Designing a minibinder against bacteriophage Gp15

The surface the binder covers on the Gp15 protein from a Succiniclasticum bacteriophage is mostly helical, with a few loop residues. It mixes methionine, phenylalanine and leucine side chains with polar and charged ones.

Target sequence: MVDAKKIEFEFKKYMDMYKSDPELGRLMQQMTFQELFNEKFMKENSKFTSMDDMLFKSDFGLTNPLEIEKVNQEKWNAFIAKNTECETWHQFGKLAMIEWMKTVIDLWAKVKEKRAQDAKEARKAEKKSRK

Starting minibinder, 87 residues: MSRFDEYLDRLQALAENAENGVDADKLFEVLDEVVAEIVDDPEGQQQFRSEIVDPLLENPPKVDPYFGFKVILMVRYKIKLVKRRRQ

Predicted complex (target, then binder):
Amino acid sequence: MVDAKKIEFEFKKYMDMYKSDPELGRLMQQMTFQELFNEKFMKENSKFTSMDDMLFKSDFGLTNPLEIEKVNQEKWNAFIAKNTECETWHQFGKLAMIEWMKTVIDLWAKVKEKRAQDAKEARKAEKKSRK
Amino acid sequence: MSRFDEYLDRLQALAENAENGVDADKLFEVLDEVVAEIVDDPEGQQQFRSEIVDPLLENPPKVDPYFGFKVILMVRYKIKLVKRRRQ
């Protein structure tokens, strides 16, 4: 069972962070269907091993994720509810986006930490060369 | 008025009229036009981000606050398809 209130709170939190940092926004716009609905996420949050596995097992004749928009959404949501802890495709998509945003934020924090350390070492090396 | 402003207006209208789901055929028509313009143009891909995606994320449609992210995913996927068909 998924906590709908937690999903909404987390989604809003990460959306606000995305808006506050242009470089973070740029990184998050690099998402793809494969990265969003990656193997780890799908295995942890659904009965499927991948996005392609989900499309195949849905039996709607889907060959790519764009076609989900063409399926009757009530039927698609019923399929999602049967095979995930979420009740709708929209909710499942938000959950995937939350996990992706966490990954991007963690990666970005590590990049900033490395930049700060590199700058500190460059300043230290500059001091030595002046002596 | 830039061409990207026109694309944004069309996308926003589609999302705002999507009480029972977006008209997928009309959506794909707009996205195909965007992709055709930007697939080989890195500057155009930057304009897509700043003039279409960012506004959709800053002022999300009420019926689908997720819409801006769906647009990102779909355009990136369509670019991949166009490039793959050329190979």
């Amino acid at each position: 069972m998924v906590d709908a209130k937690k999903i909404e709170f987390e989604f809003k939190k990460y959306m606000d962070m995305y808006k506050s940092d242009p470089e973070l926004g740029r990184l998050m716009q690099q998402m793809t269907f494969q990265e969003l609905f990656n193997e780890k996420f799908m295995k942890e949050n659904s009965k499927f091993t991948s996005m392609d596995d989900m499309l195949f097992k849905s039996d709607f004749g889907l060959t790519n994720p764009l076609e989900i928009e063409k399926v009757n959404q009530e039927k698609w949501n019923a399929f999602i509810a049967k095979n995930t802890e979420c009740e709708t495709w929209h909710q499942f998509g938000k959950l995937a986006m939350i996990e992706w945003m966490k990954t991007v934020i963690d990666l970005w924090a590590k990049v900033k930490e490395k930049r700060a350390q590199d700058a500190k070492e460059a300043r230290k090396a500059e001091k030595k060369s002046r002596k | 008025m830039s061409r990207f402003d026109e694309y944004l207006d069309r996308l926003q209208a589609l999302a705002e009229n999507a009480e029972n789901g977006v008209d997928a055929d009309k959506l794909f028509e707009v996205l195909d036009e965007v992709v055709a313009e930007i697939v080989d143009d890195p500057e155009g891909q930057q304009q897509f981000r700043s003039e279409i995606v960012d506004p959709l994320l800053e002022n999300p449609p009420k019926v689908d606050p997720y819409f801006g992210f769906k647009v990102i995913l779909m355009v990136r996927y369509k670019i991949k398809l166009v490039k793959r068909r050329r190979q």

All structures and binding outcomes here come from calculation, and none has been measured. Each trial makes substitutions in the binder and is compared with the running best, which is initially the starting design.

Binder Tyr66, in helix 4, rests against the target's His90 and Met97. What does Y66M do?

Predicted binding is stronger, and Y66M enters the running best. Met66 touches the target's Phe11, His90 and Lys94, while binder Asp64 gains a hydrogen bond to His90. A slim, flexible side chain may settle here more easily than a rigid ring.

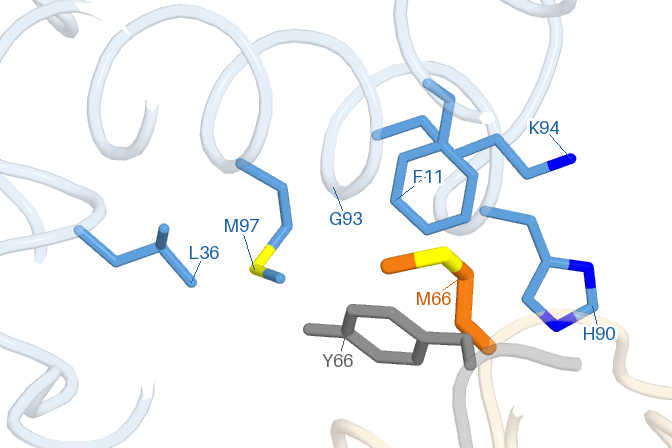
Y66M near target Phe11, His90, Lys94 and Met97, with the old side chain gray, the new one orange and target residues blue. In every panel, a dashed line is a polar contact in that particular model; only those that persist from model to model count as bonds in the text.

Binder Phe69, also in helix 4, sits among the target's Phe11, Met15, Met31, Met97 and Met101. How does F69Y fare?

It is strongly disfavored by the calculation, which finds no reliable binding arrangement. Tyrosine adds only a hydroxyl, but burying that group among nonpolar side chains probably costs space and leaves its hydrogen bonding unsatisfied.

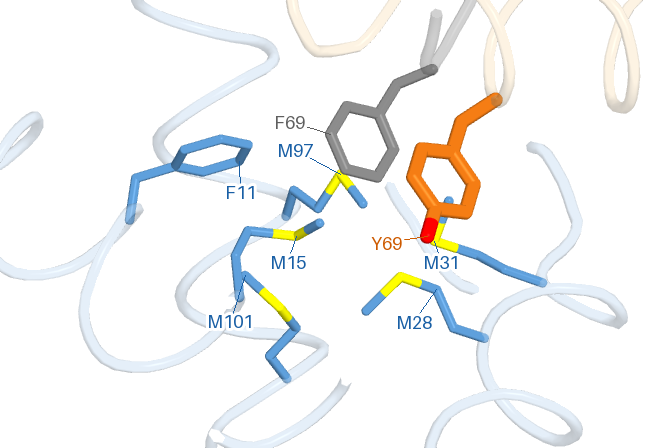
F69Y among target Phe11, Met15, Met31, Met97 and Met101.

In the binder's loops, Gly21 grazes target Gln73 and Asp64 hydrogen-bonds to target His90; in helix 4, Lys78 lies against target Leu66. What follows from G21T/D64Y/K78I?

Predicted affinity decreases sharply, and the binder's placement becomes uncertain. Losing the aspartate's hydrogen bond or the glycine's backbone freedom could matter, but the effects cannot be separated.

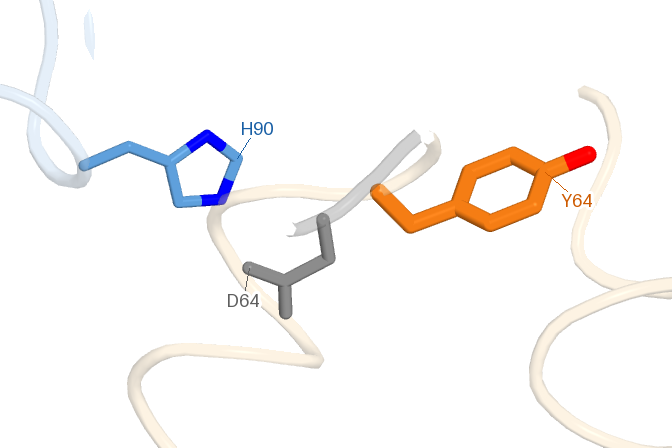
D64Y beside target His90, with the variant overlaid on the earlier design's pose.

Binder Phe28, in helix 2, contacts target Leu66 and Lys70. The binder's own Lys70 forms a salt bridge with target Glu69, and its Leu73 nestles against target Met31, Thr32, Phe33 and Leu36. What about F28I/K70A/L73V?

The variant comes out far behind in the prediction, with no dependable docking. Every side chain shrinks and a charge pair disappears, so the combination may leave the interface underfilled.

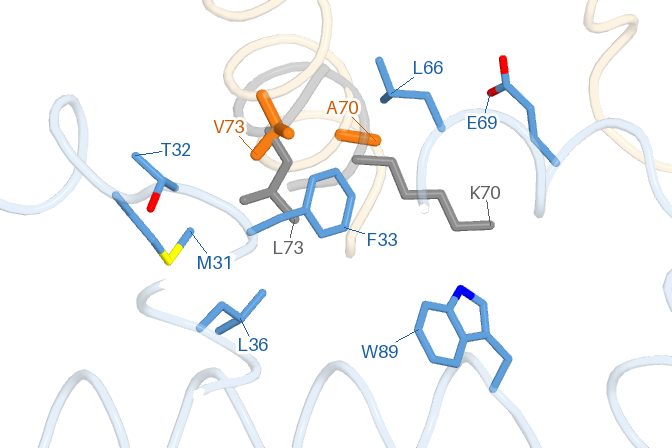
L73V and K70A near target Met31, Phe33, Leu36 and Glu69.

Binder Arg49, in helix 3, touches target Gln29 and lies near the like-charged target Arg26, while Leu73 fills the patch around target Phe33. How does R49L/L73Y compare?

Predicted binding is weaker. Leu49 still touches Gln29, and Tyr73 trades target Thr32 for Leu66. Binder Ile72 loses Gln29, although new hydrogen bonds reach target Lys19 and the Gln29 backbone. The larger ring may shift helix 4 enough to outweigh any relief of charge repulsion.

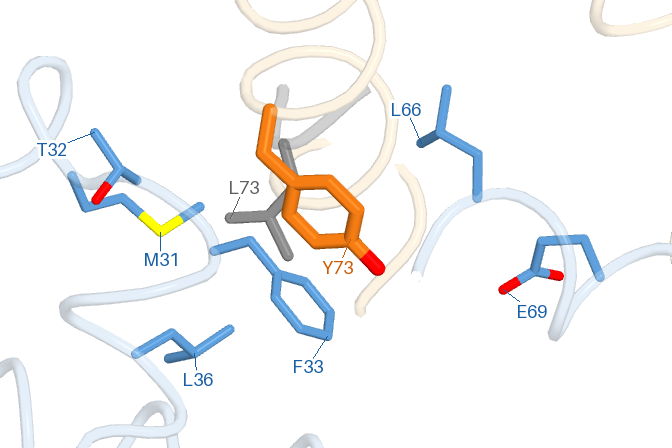
L73Y with target Met31, Thr32, Phe33, Leu36 and Leu66.

Binder Met66 contacts target Phe11, His90 and Lys94, and binder Met74, further along helix 4, contacts target Leu66 and Glu69. What happens with M66F/M74L?

Predicted affinity falls steeply, and no convincing complex emerges. Both replacements are hydrophobic but less pliable than methionine, so shape is a plausible cause, at either position.

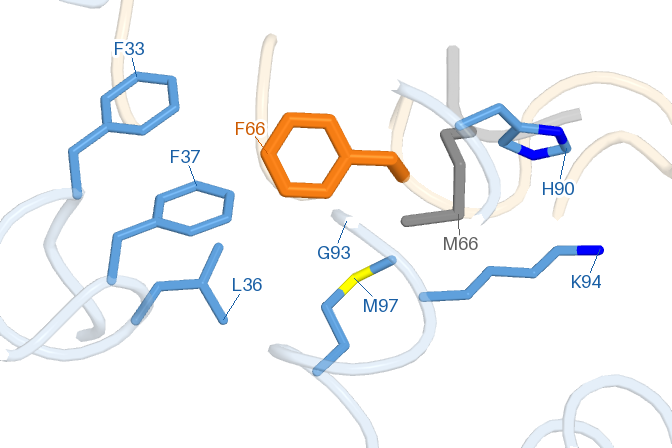
M66F near target His90, Gly93, Lys94 and Met97.

Binder Phe28 leans on target Leu66 and Lys70, Met66 on the site around target Phe11, and Leu73 on the patch around target Phe33. What is the effect of F28L/M66R/L73E?

The calculation heavily disfavors it and cannot place the binder with confidence. Charges now occupy two positions that made nonpolar contacts, and stripping water from them would probably be costly.

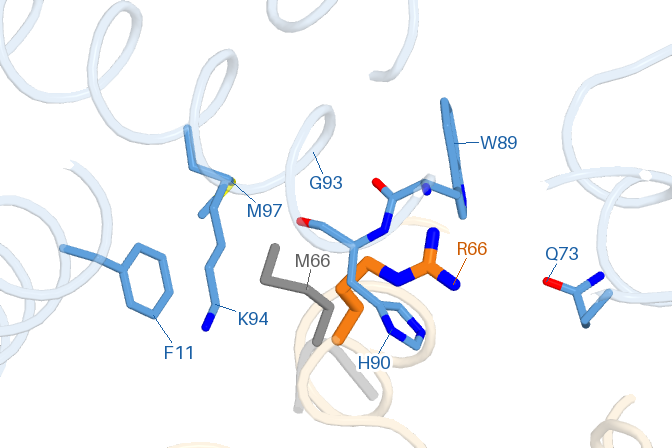
M66R near target Phe11, His90 and Lys94, overlaid on the earlier design's pose.

Binder Tyr7, in helix 1, has no lasting contact with the target, and Lys80, in helix 4, only brushes target Thr32. Where does Y7K/K80M land?

It comes out ahead in the prediction, and both substitutions are carried forward. Neither new residue contacts the target consistently, so the contacts do not explain the gain.

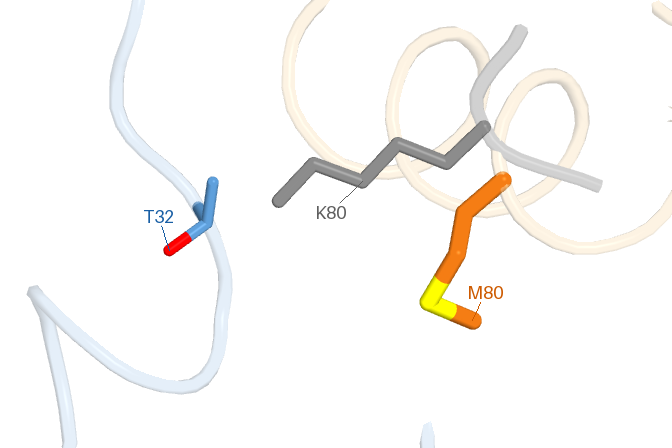
K80M near target Thr32.

Binder Arg76, in helix 4, lies against target Gln30 and hydrogen-bonds to the backbone of Gln30 and Met31. What does R76K do?

Predicted binding is much weaker, with no well-defined arrangement. Lysine keeps the charge but is shorter and lacks arginine's broad hydrogen-bonding head, which may matter in this particular sequence.

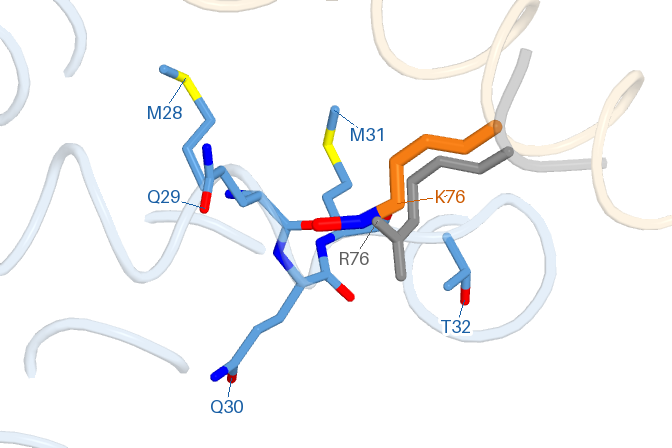
R76K beside target Gln29, Gln30 and Met31.

Binder Val63, in a loop, skims target His90, Arg76 bonds to the target backbone, and Tyr77 spreads over target Phe33, Asn64, Pro65 and Leu66. How does V63I/R76K/Y77K perform?

It falls far behind in the prediction and lacks a trustworthy fit. Losing the ring at 77 could remove useful packing, but R76K alone already causes a large drop on this background.

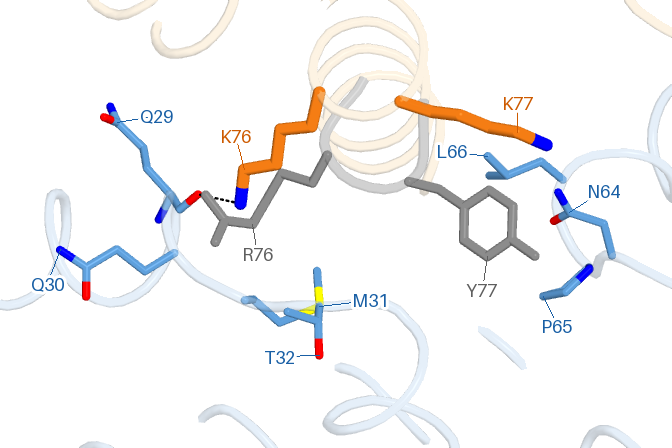
Y77K and R76K near target Gln30, Met31, Asn64, Pro65 and Leu66.

Along binder helix 4, Leu73 meets the patch around target Phe33, Arg76 bonds to the backbone of target Gln30 and Met31, and Leu81 just reaches target Leu66. What comes of L73R/R76Y/L81R?

Predicted affinity decreases greatly, and the binding geometry is unresolved. A charge in the nonpolar patch is one likely problem; losing the positive group beside the target's backbone carbonyls is another.

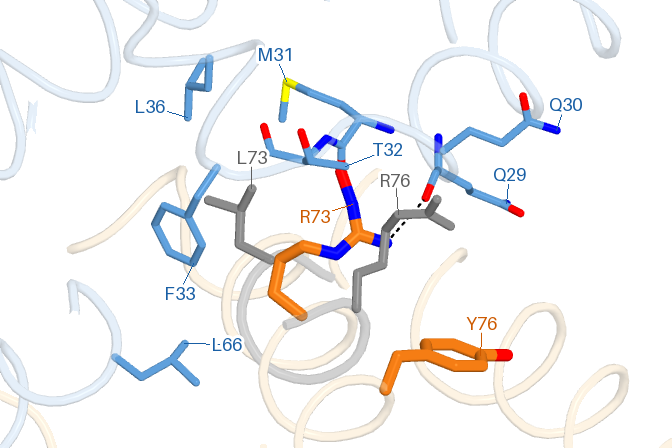
L73R and R76Y near target Gln30, Met31, Phe33 and Leu36.

Binder Glu58, in helix 3, lightly touches target Lys19. Phe69 sits against target Phe11 and a cluster of methionines, with Leu73 against the neighboring Phe33 patch. What does the calculation make of E58V/F69R/L73H?

It strongly disfavors the set and settles on no credible complex. Arginine and histidine bring charged or polar groups to greasy surfaces that probably offer them few partners.

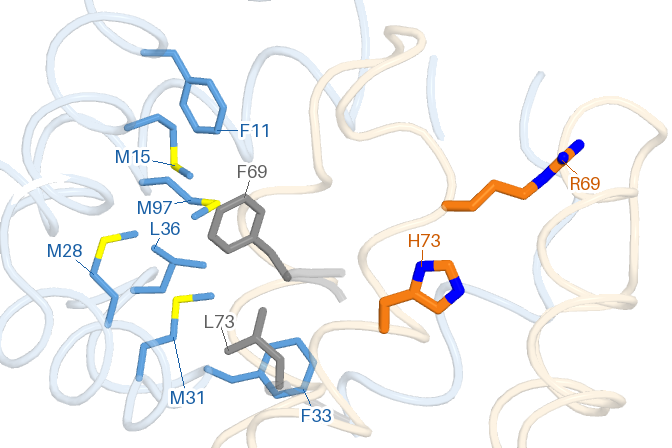
L73H and F69R near target Phe11, Met15, Met31 and Phe33, overlaid on the earlier design's pose.

Binder Phe28 and Met74 both touch target Leu66, with Phe28 also reaching target Lys70 and Met74 reaching target Glu69. What results from F28L/M74L?

Predicted binding is far weaker. Leu28 only grazes its former partners, and Leu74 keeps Leu66 but exchanges Glu69 for target Phe33. The shorter side chains seem to cover this edge of the site less well, though neither is tested alone.

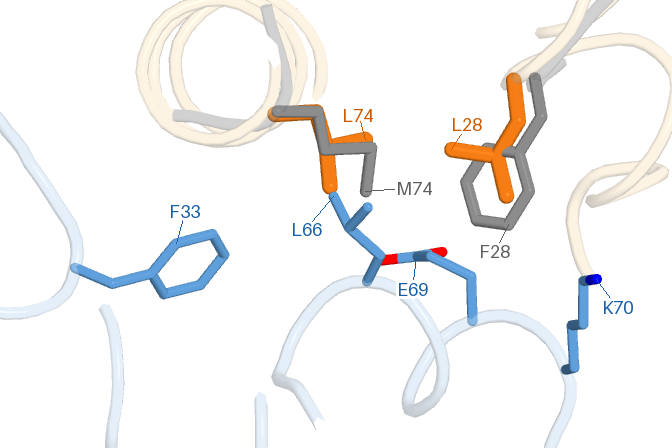
M74L and F28L with target Phe33, Leu66, Glu69 and Lys70.

Binder Ala13, in helix 1, makes no regular target contact, while Arg76 bonds to the backbone of target Gln30 and Met31. How does A13D/R76K turn out?

The pair comes out well behind in the prediction. Asp13 stays off the target. Lys76 still touches Gln30 but bonds instead to the backbone of target Gln29, and binder Ile72 loses Met31. Here lysine appears to hold this stretch less effectively.

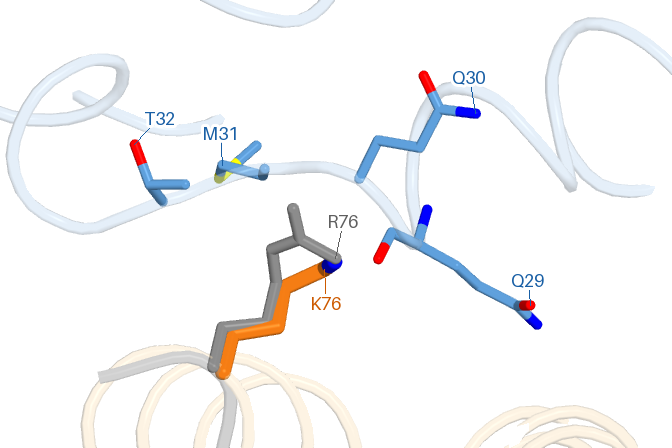
R76K with target Gln29, Gln30, Met31 and Thr32.

Binder Ser50, in helix 3, and Pro60, in the following loop, have no persistent target contacts, and Arg76 bonds to the same target backbone as before. What about S50A/P60Y/R76K?

Predicted affinity increases, and all three substitutions join the running best. Lys76 now hydrogen-bonds to the backbone of target Gln29, Gln30 and Met31. Binder Pro65 gains target Phe11 and Met15, and Phe28 gains target Glu69, while some packing on target Met28, Gln29 and Met31 is lost. Ala50 and Tyr60 make no consistent contact, so one or both may adjust the binder's shape in a way that accommodates the lysine.

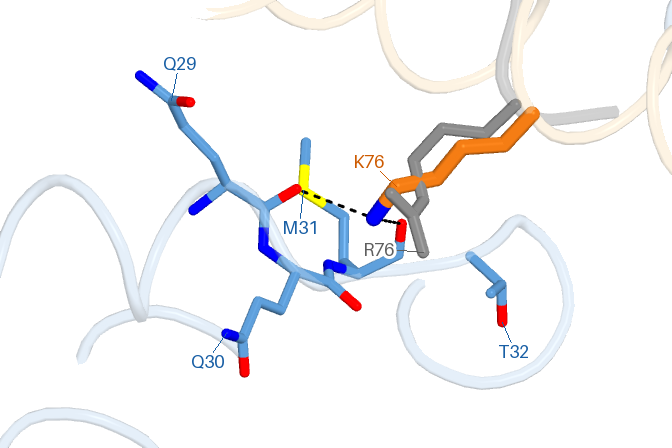
R76K next to target Gln29, Gln30 and Met31.

Binder Phe69 contacts target Phe11, Met15, Met31 and Met97, and binder Lys70 pairs with target Glu69. What does F69V/K70S change?

Predicted binding stays about the same, and the running best is kept. Val69 retains only Met97, Ser70 leaves the target, and hydrogen bonds to target Gln29 and Met31 disappear. New packing by binder Arg49 on target Arg26 and Gln29, and by Ile72 on target Met28, may compensate. Position 69 seems to tolerate a smaller nonpolar group better than an added polar one.

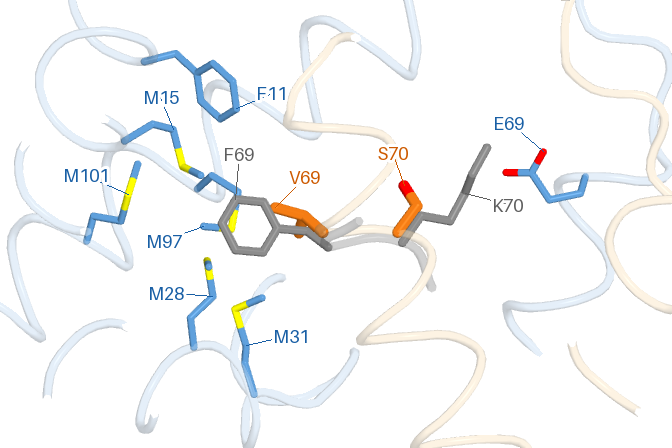
F69V and K70S near target Phe11, Met15, Met31, Glu69 and Met97.

Binder Pro55 and Asn59, both in helix 3, make no sustained contact with the target. How does P55R/N59K fare?

It is favored by the calculation and becomes the running best. Neither new side chain engages the target, but binder Arg49 gains target Gln29, Val53 gains Met28, and the Leu57 backbone hydrogen-bonds to Lys19. Binder Ala24 loses its contacts and Asp54 its hydrogen bond. Removing a proline may let helix 3 sit differently, though the two substitutions are not separated.

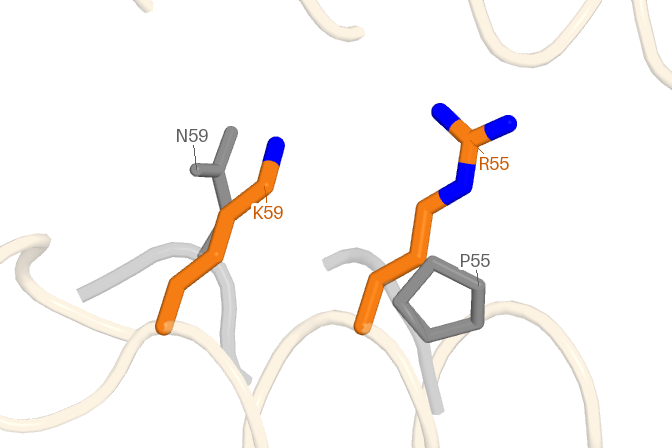
P55R and N59K, with no target residue near enough to draw.

Binder Gln46, in helix 3, brushes target Gln29, Asp64 hydrogen-bonds to target His90, and Met66 touches target Phe11, His90, Gly93 and Lys94. What is the outcome of Q46N/D64H/M66L?

Predicted affinity drops sharply. Asn46 loses touch, His64 lies against Phe11, His90 and Lys94 without the hydrogen bond, and Leu66 adds target Met97. Helix 3 gives up packing on target Met28 and Lys19 and a bond to the Gln29 backbone. The added contacts, which include binder Ala24 on target Glu69, apparently cannot offset these losses.

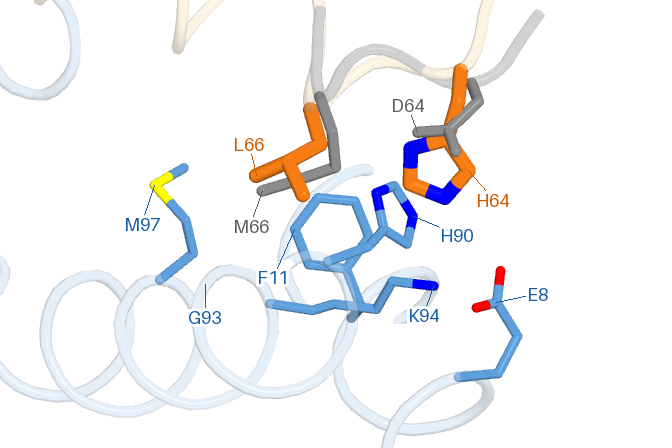
M66L and D64H near target Phe11, His90, Gly93, Lys94 and Met97.

The best design overall carries Y7K/S50A/P55R/N59K/P60Y/Y66M/R76K/K80M. Its predicted binding is much stronger than that of the starting design, and its interface is modelled with confidence.

Final sequence: MSRFDEKLDRLQALAENAENGVDADKLFEVLDEVVAEIVDDPEGQQQFRAEIVDRLLEKYPKVDPMFGFKVILMVKYKIMLVKRRRQ

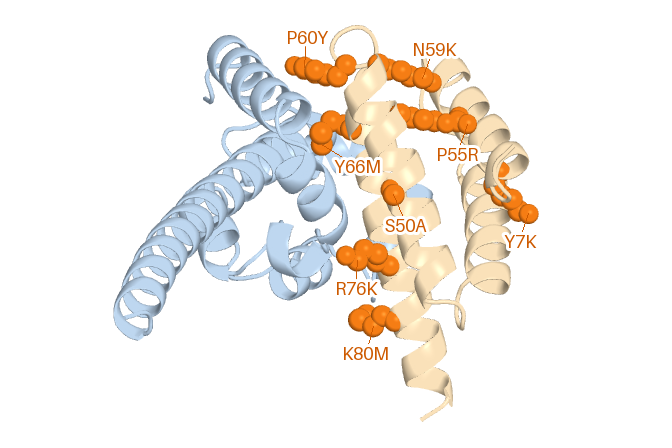
The whole final complex, with the target pale blue, the binder pale orange and the side chains that differ from the start as orange spheres.

The predictions favor a largely nonpolar face on binder helix 4. Methionine suits position 66, beside target Phe11 and His90. Phe69 fills the methionine cluster, although valine is tolerated alongside K70S. Leu73, Met74 and Tyr77 surround target Phe33, and Phe28 helps cover target Leu66 and Lys70. Evidence for keeping these last four comes only from combined substitutions.

Around that face, the predictions favor Asp64 bonding to target His90 and a positive side chain at 76 facing the target backbone from Gln29 to Met31, with lysine succeeding only alongside S50A/P60Y. The salt bridge from binder Lys70 to target Glu69 persists but appears dispensable. Helix 3 adds contacts with target Lys19, Met28 and Gln29, and in the final model Tyr60 reaches target Phe11, Lys12 and Met15, so positions initially off the interface deserve attention. The calculations argue against polar or charged groups at 69 and 73, bulky side chains at 66, and leucine at both 28 and 74.